User: Which surface of this L-2-amino-thiazoline-4-carboxylic acid hydrolase from Eubacteriales does the minibinder cover?

Target: MKTIYDVPIILRREIEALMVKPFIDAFEKELGHEKTYEIVKKVIYDIAFKEGQEYAELFGRNDLQAIRMQMEPWSSNGALNLAWSGDGKKHLCEDVLECQYVAMYERIGMKDLGAVLSCGRDEPFYKGMNSKIKMTRTRTLMEDGKCCDFVFDLEE

Starting binder: QFRLSEEERKERIKARVREVFRKYEFDISDDIDVELDGDDIRSVRARINNGKPVDITKVVLPLLRDIRRRQ

Co-folded model of the target and the binder:
Amino acid sequence: MKTIYDVPIILRREIEALMVKPFIDAFEKELGHEKTYEIVKKVIYDIAFKEGQEYAELFGRNDLQAIRMQMEPWSSNGALNLAWSGDGKKHLCEDVLECQYVAMYERIGMKDLGAVLSCGRDEPFYKGMNSKIKMTRTRTLMEDGKCCDFVFDLEE
Amino acid sequence: QFRLSEEERKERIKARVREVFRKYEFDISDDIDVELDGDDIRSVRARINNGKPVDITKVVLPLLRDIRRRQ
Repeated sequence: MKTIYDVPIILRREIEALMVKPFIDAFEKELGHEKTYEIVKKVIYDIAFKEGQEYAELFGRNDLQAIRMQMEPWSSNGALNLAWSGDGKKHLCEDVLECQYVAMYERIGMKDLGAVLSCGRDEPFYKGMNSKIKMTRTRTLMEDGKCCDFVFDLEE
Repeated sequence: QFRLSEEERKERIKARVREVFRKYEFDISDDIDVELDGDDIRSVRARINNGKPVDITKVVLPLLRDIRRRQ
């Protein structure tokens, strides 16, 4: 029996983007850009936060090694060029030099929306996994940065 | 050159799951239960960090899909 989890995540994001885009456009026409995106960002935040809680529950742990394990499919198969450092226990840095999601959103003409629908999930996901994880990121490939410069700190 | 047996496919799945989890210092039991449905994985159940057996299928399918593509 097939489930949604047999569908690659990138394809799920594409399907979601294509479906939600006309709804966002309609709300933007009625409410304006700022109000619409405030709502969209909140919805994405809540979805990602809950998903992070679920992953921590399934893993039975929520430290920085859980982040690395969750990222494994990308590092083992992709054109992702990961440059990471830190002790992996209290401090973890990961630079993403290539991101397949950028190419996907560019192909469908929705790169601006990709920052909200995909990149916007990252911080809430890790916060949901563990409220003591602090994620910082000052640039993304989606917004034409040189890389995605993730830094994770495990606070007390 | 031919199809792996069901047992061989299950053992490859278990080995990959153990490899990934233990690489990142997860304590996953050797007793991993894999159920297949033809060429598809129906479920993967395991104990992680001395917990009770839980269905981890949704977490591991992306890892296992990539293994199948490489094969």

Advisor: It covers the target's N-terminal segment and a largely helical stretch from Glu54 to Pro73. There, target Tyr55, Leu58, Phe59, Met69 and Pro73 offer a nonpolar surface, with charged residues such as Glu54 and Glu72 around it. Every structure and binding effect discussed here is computed rather than measured.

User: Would V59I make a stronger or a weaker candidate?

Advisor: Neither; it is predicted to be equivalent, so the starting design remains the baseline. Like valine, isoleucine in the binder's second helix rests against target Tyr55, Leu58 and Phe59. Its extra carbon reaches nothing new.

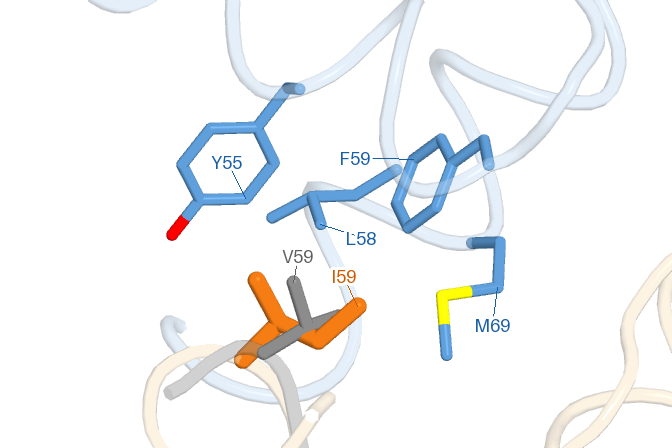
V59I near target Tyr55, Leu58, Phe59 and Met69, with the old side chain gray, the new one orange and target residues blue. Here and below, any dashes link polar atoms that lie close in one sampled model; the description keeps to bonds found in a majority of the models.

User: Does the replacement D40W tend to improve or spoil binding?

Advisor: It is predicted to do neither. Binder Asp40, on the second strand, forms a salt bridge with target Lys2, whereas tryptophan lies against target Lys2 and Asp6. The added surface may offset the lost charge pair. The baseline stands.

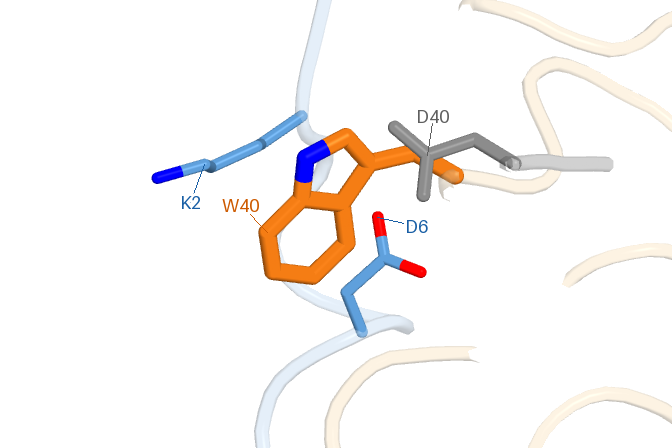
D40W beside target Lys2 and Asp6.

User: Good or bad for binding: F21Y/K58E/V59T?

Advisor: Bad, by prediction, and no reliable complex emerges. In the baseline, binder Phe21 touches target Met69, and binder Lys58 pairs with target Glu54. Glutamate would face a like charge, while threonine would bring a hydroxyl into the nonpolar site of binder Val59. Either could hurt, but neither is tested alone.

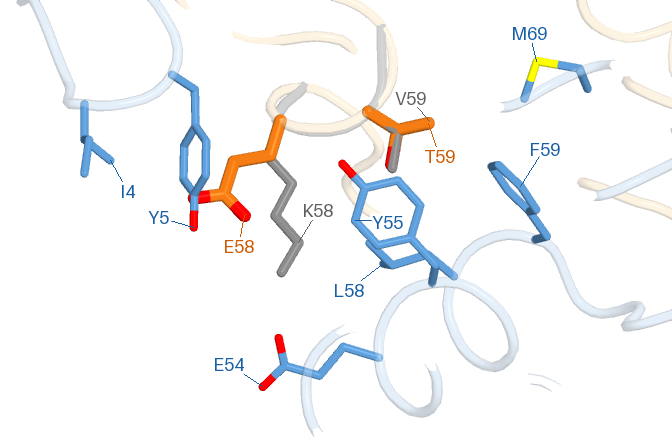
V59T and K58E laid onto the earlier pose, near target Tyr5, Glu54, Tyr55 and Phe59.

User: Should D37S/D40N/L61Y be considered a downgrade from the baseline?

Advisor: No, it is modelled as a lateral move and is not kept. The binder gives up Asp37's hydrogen bond to the target Met1 backbone and Asp40's salt bridge. Its new Tyr61 still touches target Tyr5 and adds a hydrogen bond to target Asp6, perhaps compensating.

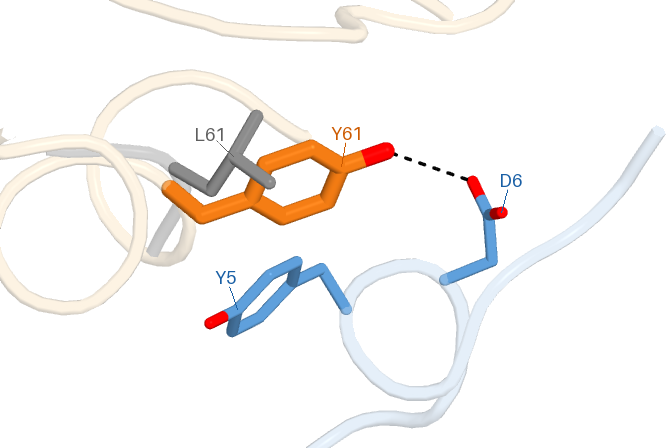
L61Y beside target Tyr5 and Asp6.

User: With R16I/V20A/K58V, does the binder become less sticky?

Advisor: Yes, less sticky in the prediction, with no dependable placement. The replacements remove the salt bridges from binder Arg16 to target Glu72 and from binder Lys58 to target Glu54. They also shrink binder Val20, which touches target Met69 and Glu72. The losses may add up.

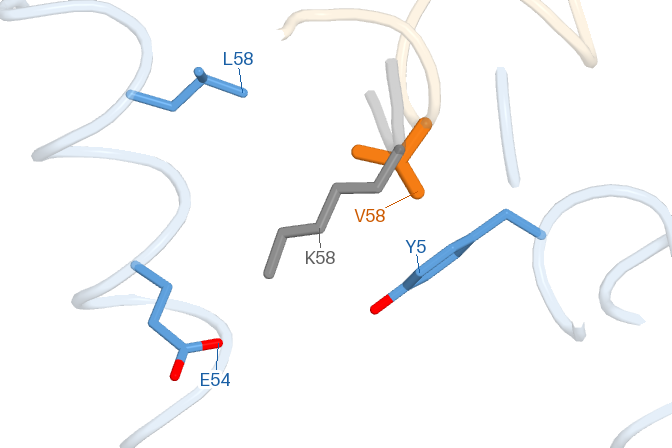
K58V near target Tyr5, Glu54 and Leu58.

User: In what direction, if any, would N50R/V59Y/L64V move binding?

Advisor: Predicted binding stays put, as does the baseline. Binder Tyr59 reaches target Met69 and Pro73 and hydrogen-bonds to the Met69 backbone, but leaves target Leu58. The binder also loses Val20's contact with target Met69 and Lys58's salt bridge, possibly cancelling the gain. Binder positions 50 and 64 make no lasting contact.

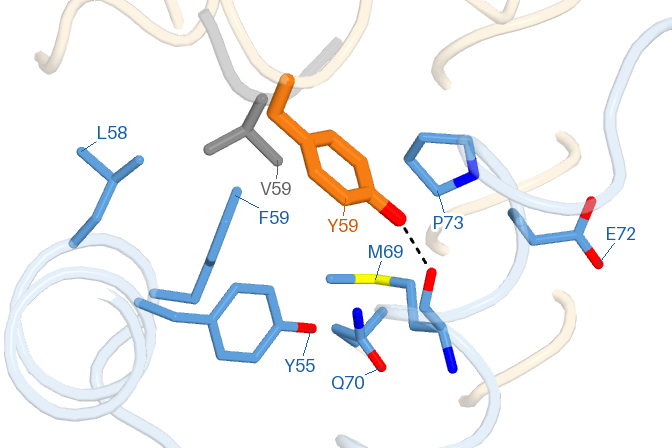
V59Y among target Tyr55, Leu58, Phe59, Met69 and Pro73.

User: Would F26K be stronger or weaker?

Advisor: Weaker, the prediction suggests, and its position on the target becomes uncertain. Binder Phe26 extends from a loop to nestle among target Phe59, Arg61, Ala66 and Met69. Lysine probably fills that space poorly and brings a positive charge near the arginine.

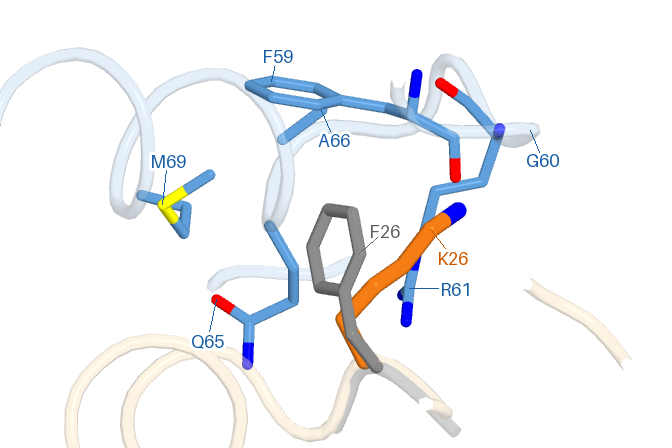
F26K laid onto the earlier pose, near target Phe59, Arg61, Ala66 and Met69.

User: Does V59F improve binding or spoil it?

Advisor: It is expected to improve it, and becomes the baseline. The binder's new ring keeps valine's partners, target Tyr55, Leu58 and Phe59, and extends to target Met69, Gln70 and Pro73. It apparently spans a nonpolar surface that valine and isoleucine only partly cover.

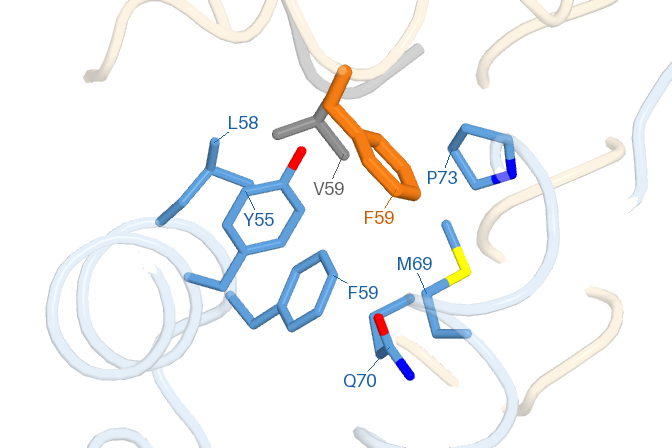
V59F among target Tyr55, Leu58, Phe59, Met69, Gln70 and Pro73.

User: Is D27E/T57S/R65H good or bad for binding?

Advisor: Good, as computed, and all three carry forward. The contacts hardly explain why. Binder His65 touches target Asp6 and hydrogen-bonds to its backbone, just as arginine does in the preceding baseline. Binder Ser57 only grazes target Tyr5, and binder Glu27 has no stable partner.

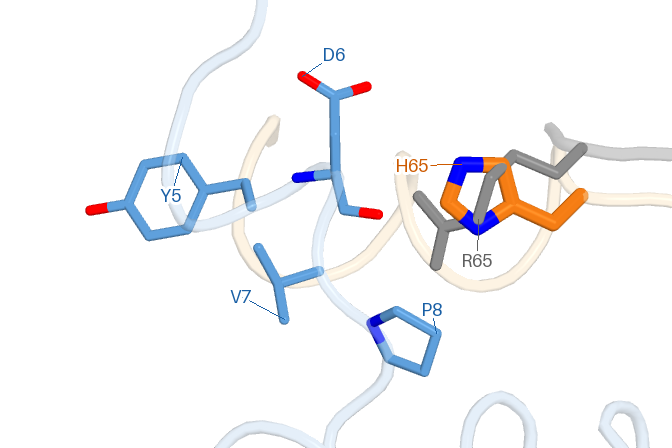
R65H near target Tyr5, Asp6 and Pro8.

User: Is F21H/R42Y/N49A a downgrade?

Advisor: Yes, a large predicted downgrade, leaving no trustworthy pose. Histidine is more polar than binder Phe21, which touches target Met69. Alanine cannot make a side-chain hydrogen bond like that from binder Asn49 to the target Phe59 backbone. Binder Arg42 has no steady contact to lose, though its replacement cannot be cleared.

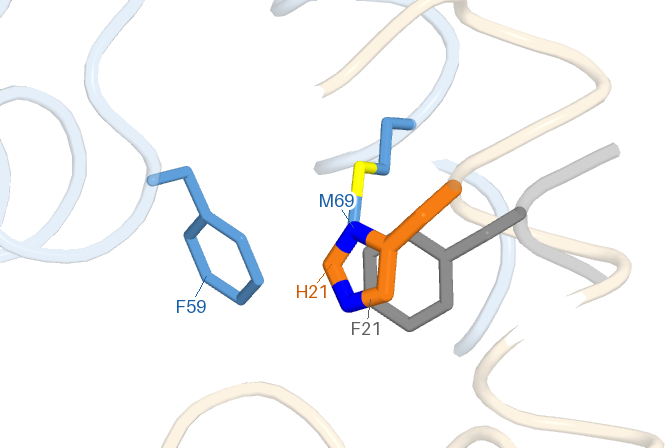
F21H near target Phe59 and Met69.

User: Does K58A/F59V/L61A make the binder less sticky?

Advisor: Yes, far less sticky by prediction, and the pose is unresolved. Three side chains in the binder's second helix shrink together. That would remove Lys58's bridge to target Glu54, the ring's reach to target Met69 and Pro73, and much of Leu61's cover over target Tyr5.

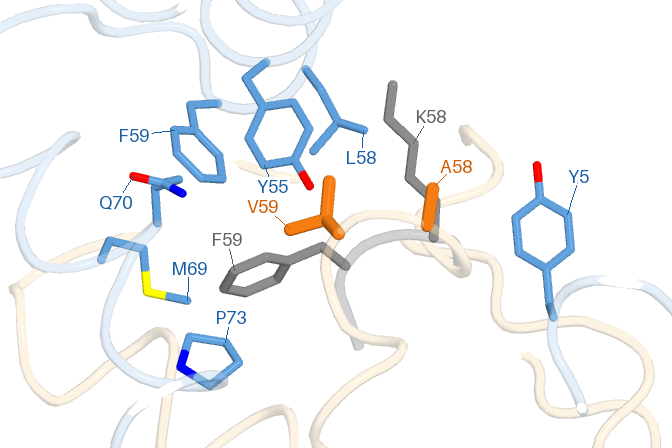
F59V and K58A near target Tyr5, Tyr55, Phe59, Met69 and Pro73.

User: Which way, if any, would Q1G/V17I/I67V move binding?

Advisor: Upward, in the model, making this candidate the baseline. None of the new residues steadily touches the target, and the old Ile67 only brushes target Asn77. Binder Tyr24 gains a backbone hydrogen bond with target Gln65 while other contacts fade, so any benefit is probably indirect.

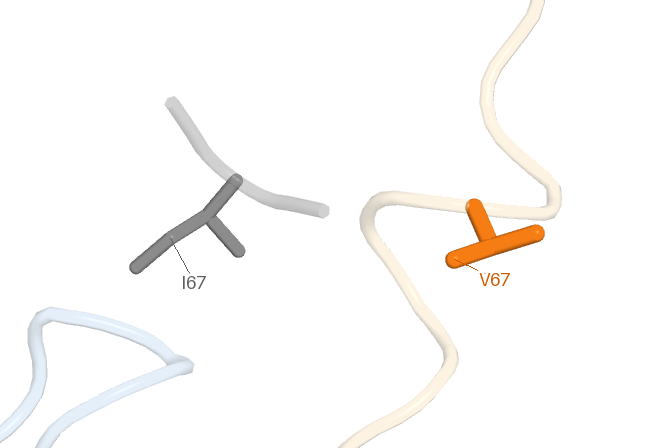
I67V with the old binder laid onto the new pose and no target residue close enough to draw.

User: Would V20M/F26W/S57L be a stronger or a weaker candidate?

Advisor: Much weaker, it is predicted, with no convincing complex. Binder Val20 and Phe26 already meet target Met69, and binder Ser57 skims target Tyr5. All three replacements add bulk, so crowding is plausible, though the culprit is unknown.

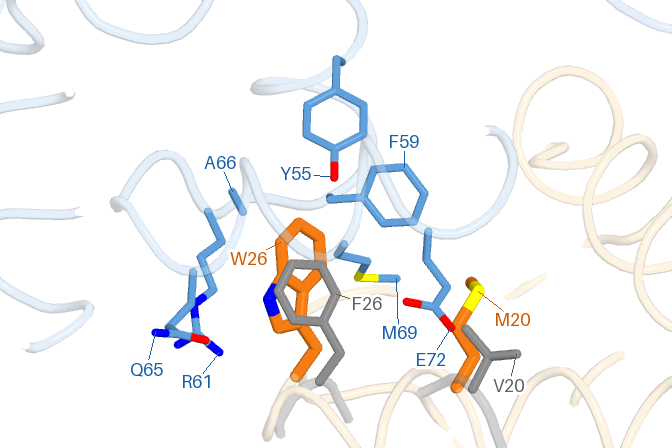
F26W and V20M near target Phe59, Arg61, Met69 and Glu72.

User: Does Y24H/D37Y/P62K tend to improve or spoil binding?

Advisor: It is predicted to spoil it. Binder His24 keeps tyrosine's contacts with target Arg68, Met69 and Glu72 but loses the backbone bond with target Gln65. Binder Tyr37 touches target Met1 without aspartate's hydrogen bond. Binder Lys62 still meets target Pro73 and hydrogen-bonds to target Tyr55, but approaches target Arg12, which may repel it.

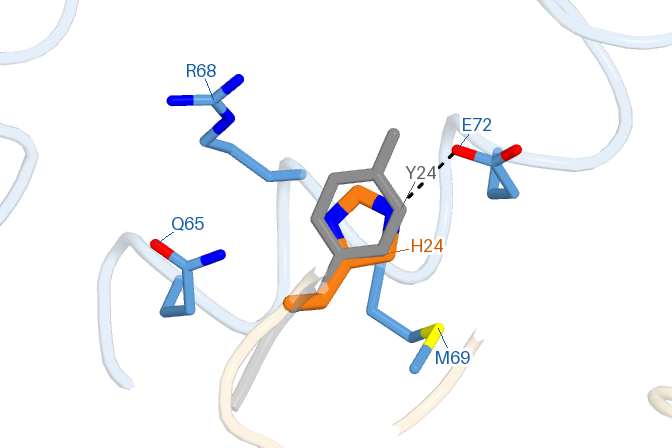
Y24H beside target Gln65, Arg68, Met69 and Glu72.

User: Good or bad: R9W/V54T/H65L?

Advisor: Good for predicted binding, and this becomes the baseline. Binder Leu65 gives up histidine's hydrogen bond to the target Asp6 backbone and lies against target Asp6 and Pro8, where a nonpolar chain may suit the proline ring. Binder Trp9 makes no steady contact, and binder Thr54 grazes target Leu58 as valine does. No replacement can claim the gain alone.

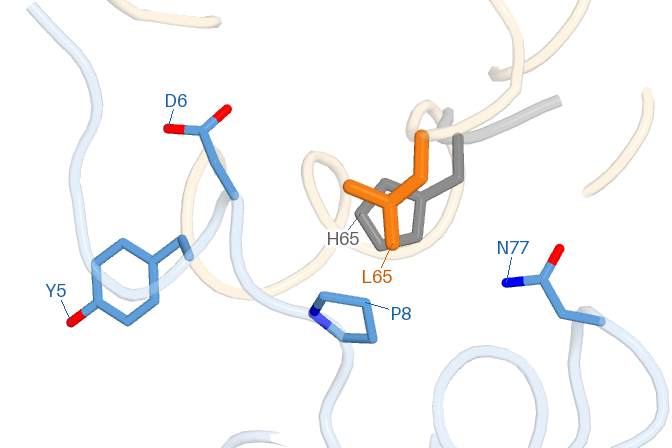
H65L near target Tyr5, Asp6, Pro8 and Asn77.

User: Should F26I/N49F/L65W count as a downgrade?

Advisor: Yes, a severe one in the prediction, without a credible pose. The binder loses Phe26's ring and Asn49's hydrogen-bonding amide, both beside target Phe59 and Arg61. Tryptophan may also be too bulky where binder Leu65 meets target Asp6 and Pro8.

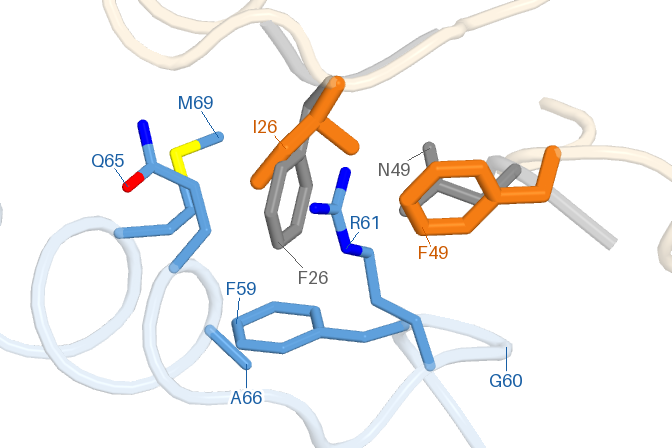
F26I and N49F laid onto the earlier pose, near target Phe59, Gly60, Arg61 and Met69.

User: With F21Y/V44I/I48G, is the binder less sticky?

Advisor: No, it is modelled as equally sticky, and the baseline holds. Binder Tyr21 retains the contact with target Met69, suggesting that F21Y is not the main problem in F21Y/K58E/V59T. Binder Ile44 has no target partner. The binder's Gly48 and Asn49 lose, respectively, the contact and the hydrogen bond with target Phe59, but Asn49 and Asn50 settle against target Gly60, perhaps making up for it.

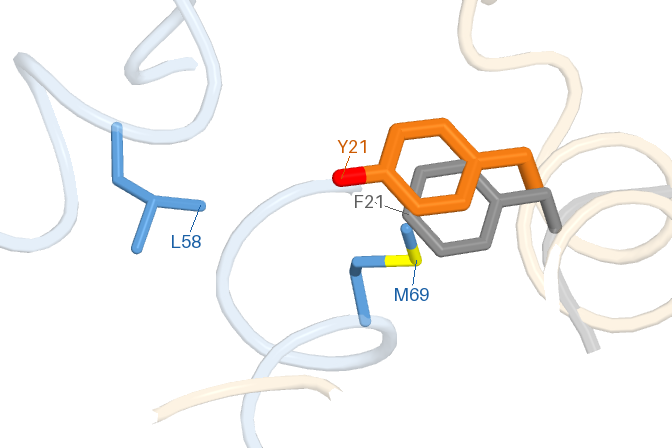
F21Y near target Leu58 and Met69.

User: Where would N50R/L61A/L65P move binding?

Advisor: Downward, by prediction. Binder Pro65 abandons target Asp6 and Pro8 and merely brushes target Asn77. Binder Ala61 still meets target Tyr5, with less surface than leucine, and binder Arg50 remains marginal. Thinner coverage of the target's N-terminal segment is a likely cause.

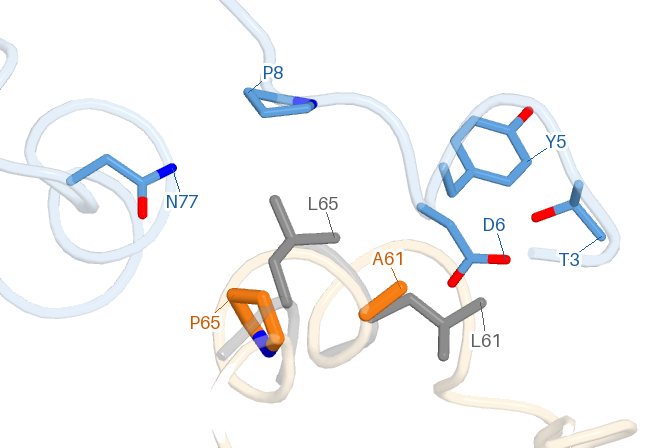
L61A and L65P near target Tyr5, Asp6, Pro8 and Asn77.

User: Would K58D/F59Y/L61R be stronger or weaker?

Advisor: Far weaker, as computed, despite a salt bridge from binder Arg61 to target Asp6 and a hydrogen bond from binder Tyr59 to the target Met69 backbone. Binder Asp58 keeps target Tyr5 but loses target Tyr55, Leu58 and the Glu54 bridge. The charge reversal is a prime suspect, although the tyrosine also loses contact with target Gln70.

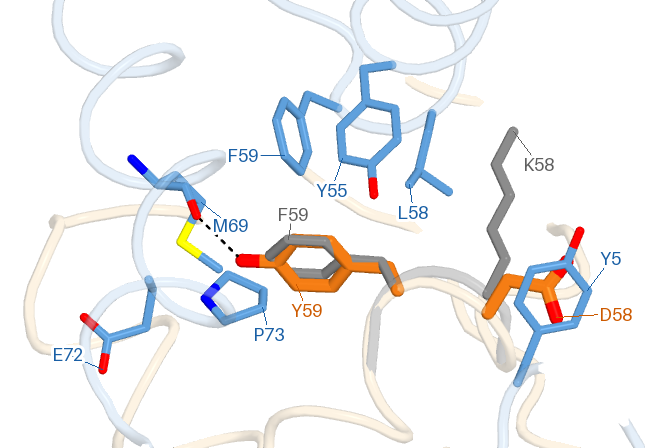
F59Y and K58D near target Tyr5, Tyr55, Leu58, Met69 and Pro73.

User: Which design comes out best, and what does this target want from a binder?

Advisor: The best is the R9W/V54T/H65L candidate, which inherits V59F, D27E/T57S/R65H and Q1G/V17I/I67V. It is predicted to bind far better than the start, with a confidently modelled interface.

Final binder: GFRLSEEEWKERIKARIREVFRKYEFEISDDIDVELDGDDIRSVRARINNGKPTDISKFVLPLLLDVRRRQ

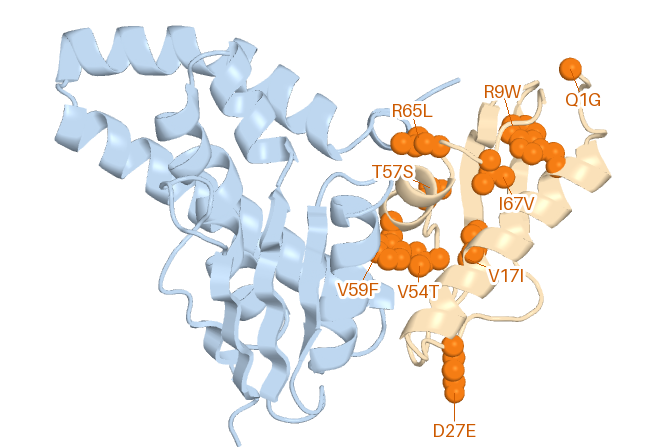
The final complex, with the target pale blue, the binder pale orange and side chains that differ from the start as orange spheres.

The predictions favor phenylalanine at binder positions 26 and 59, both meeting target Phe59 and Met69. Single replacements support this most directly: lysine loses ground at 26, and phenylalanine beats valine at 59, where isoleucine adds nothing.

The remaining preferences are less certain because they rest on combined replacements or retained contacts. On the binder, they favor Lys58 opposite target Glu54, Leu61 over target Tyr5, Leu65 against target Pro8, and Asn49 bonding to the target Phe59 backbone. Around target Met69 and Glu72, the binder keeps a compact Val20, phenylalanine or tyrosine at 21, and Tyr24. Binder positions 37, 40 and 48 seem more forgiving.

The predictions argue against losing lysine at binder position 58, swapping out the ring at 26, placing a positive charge at 62 near target Arg12, or shrinking several of the second helix's contact residues at once. They also suggest that an added hydrogen bond or salt bridge is no guarantee of a gain.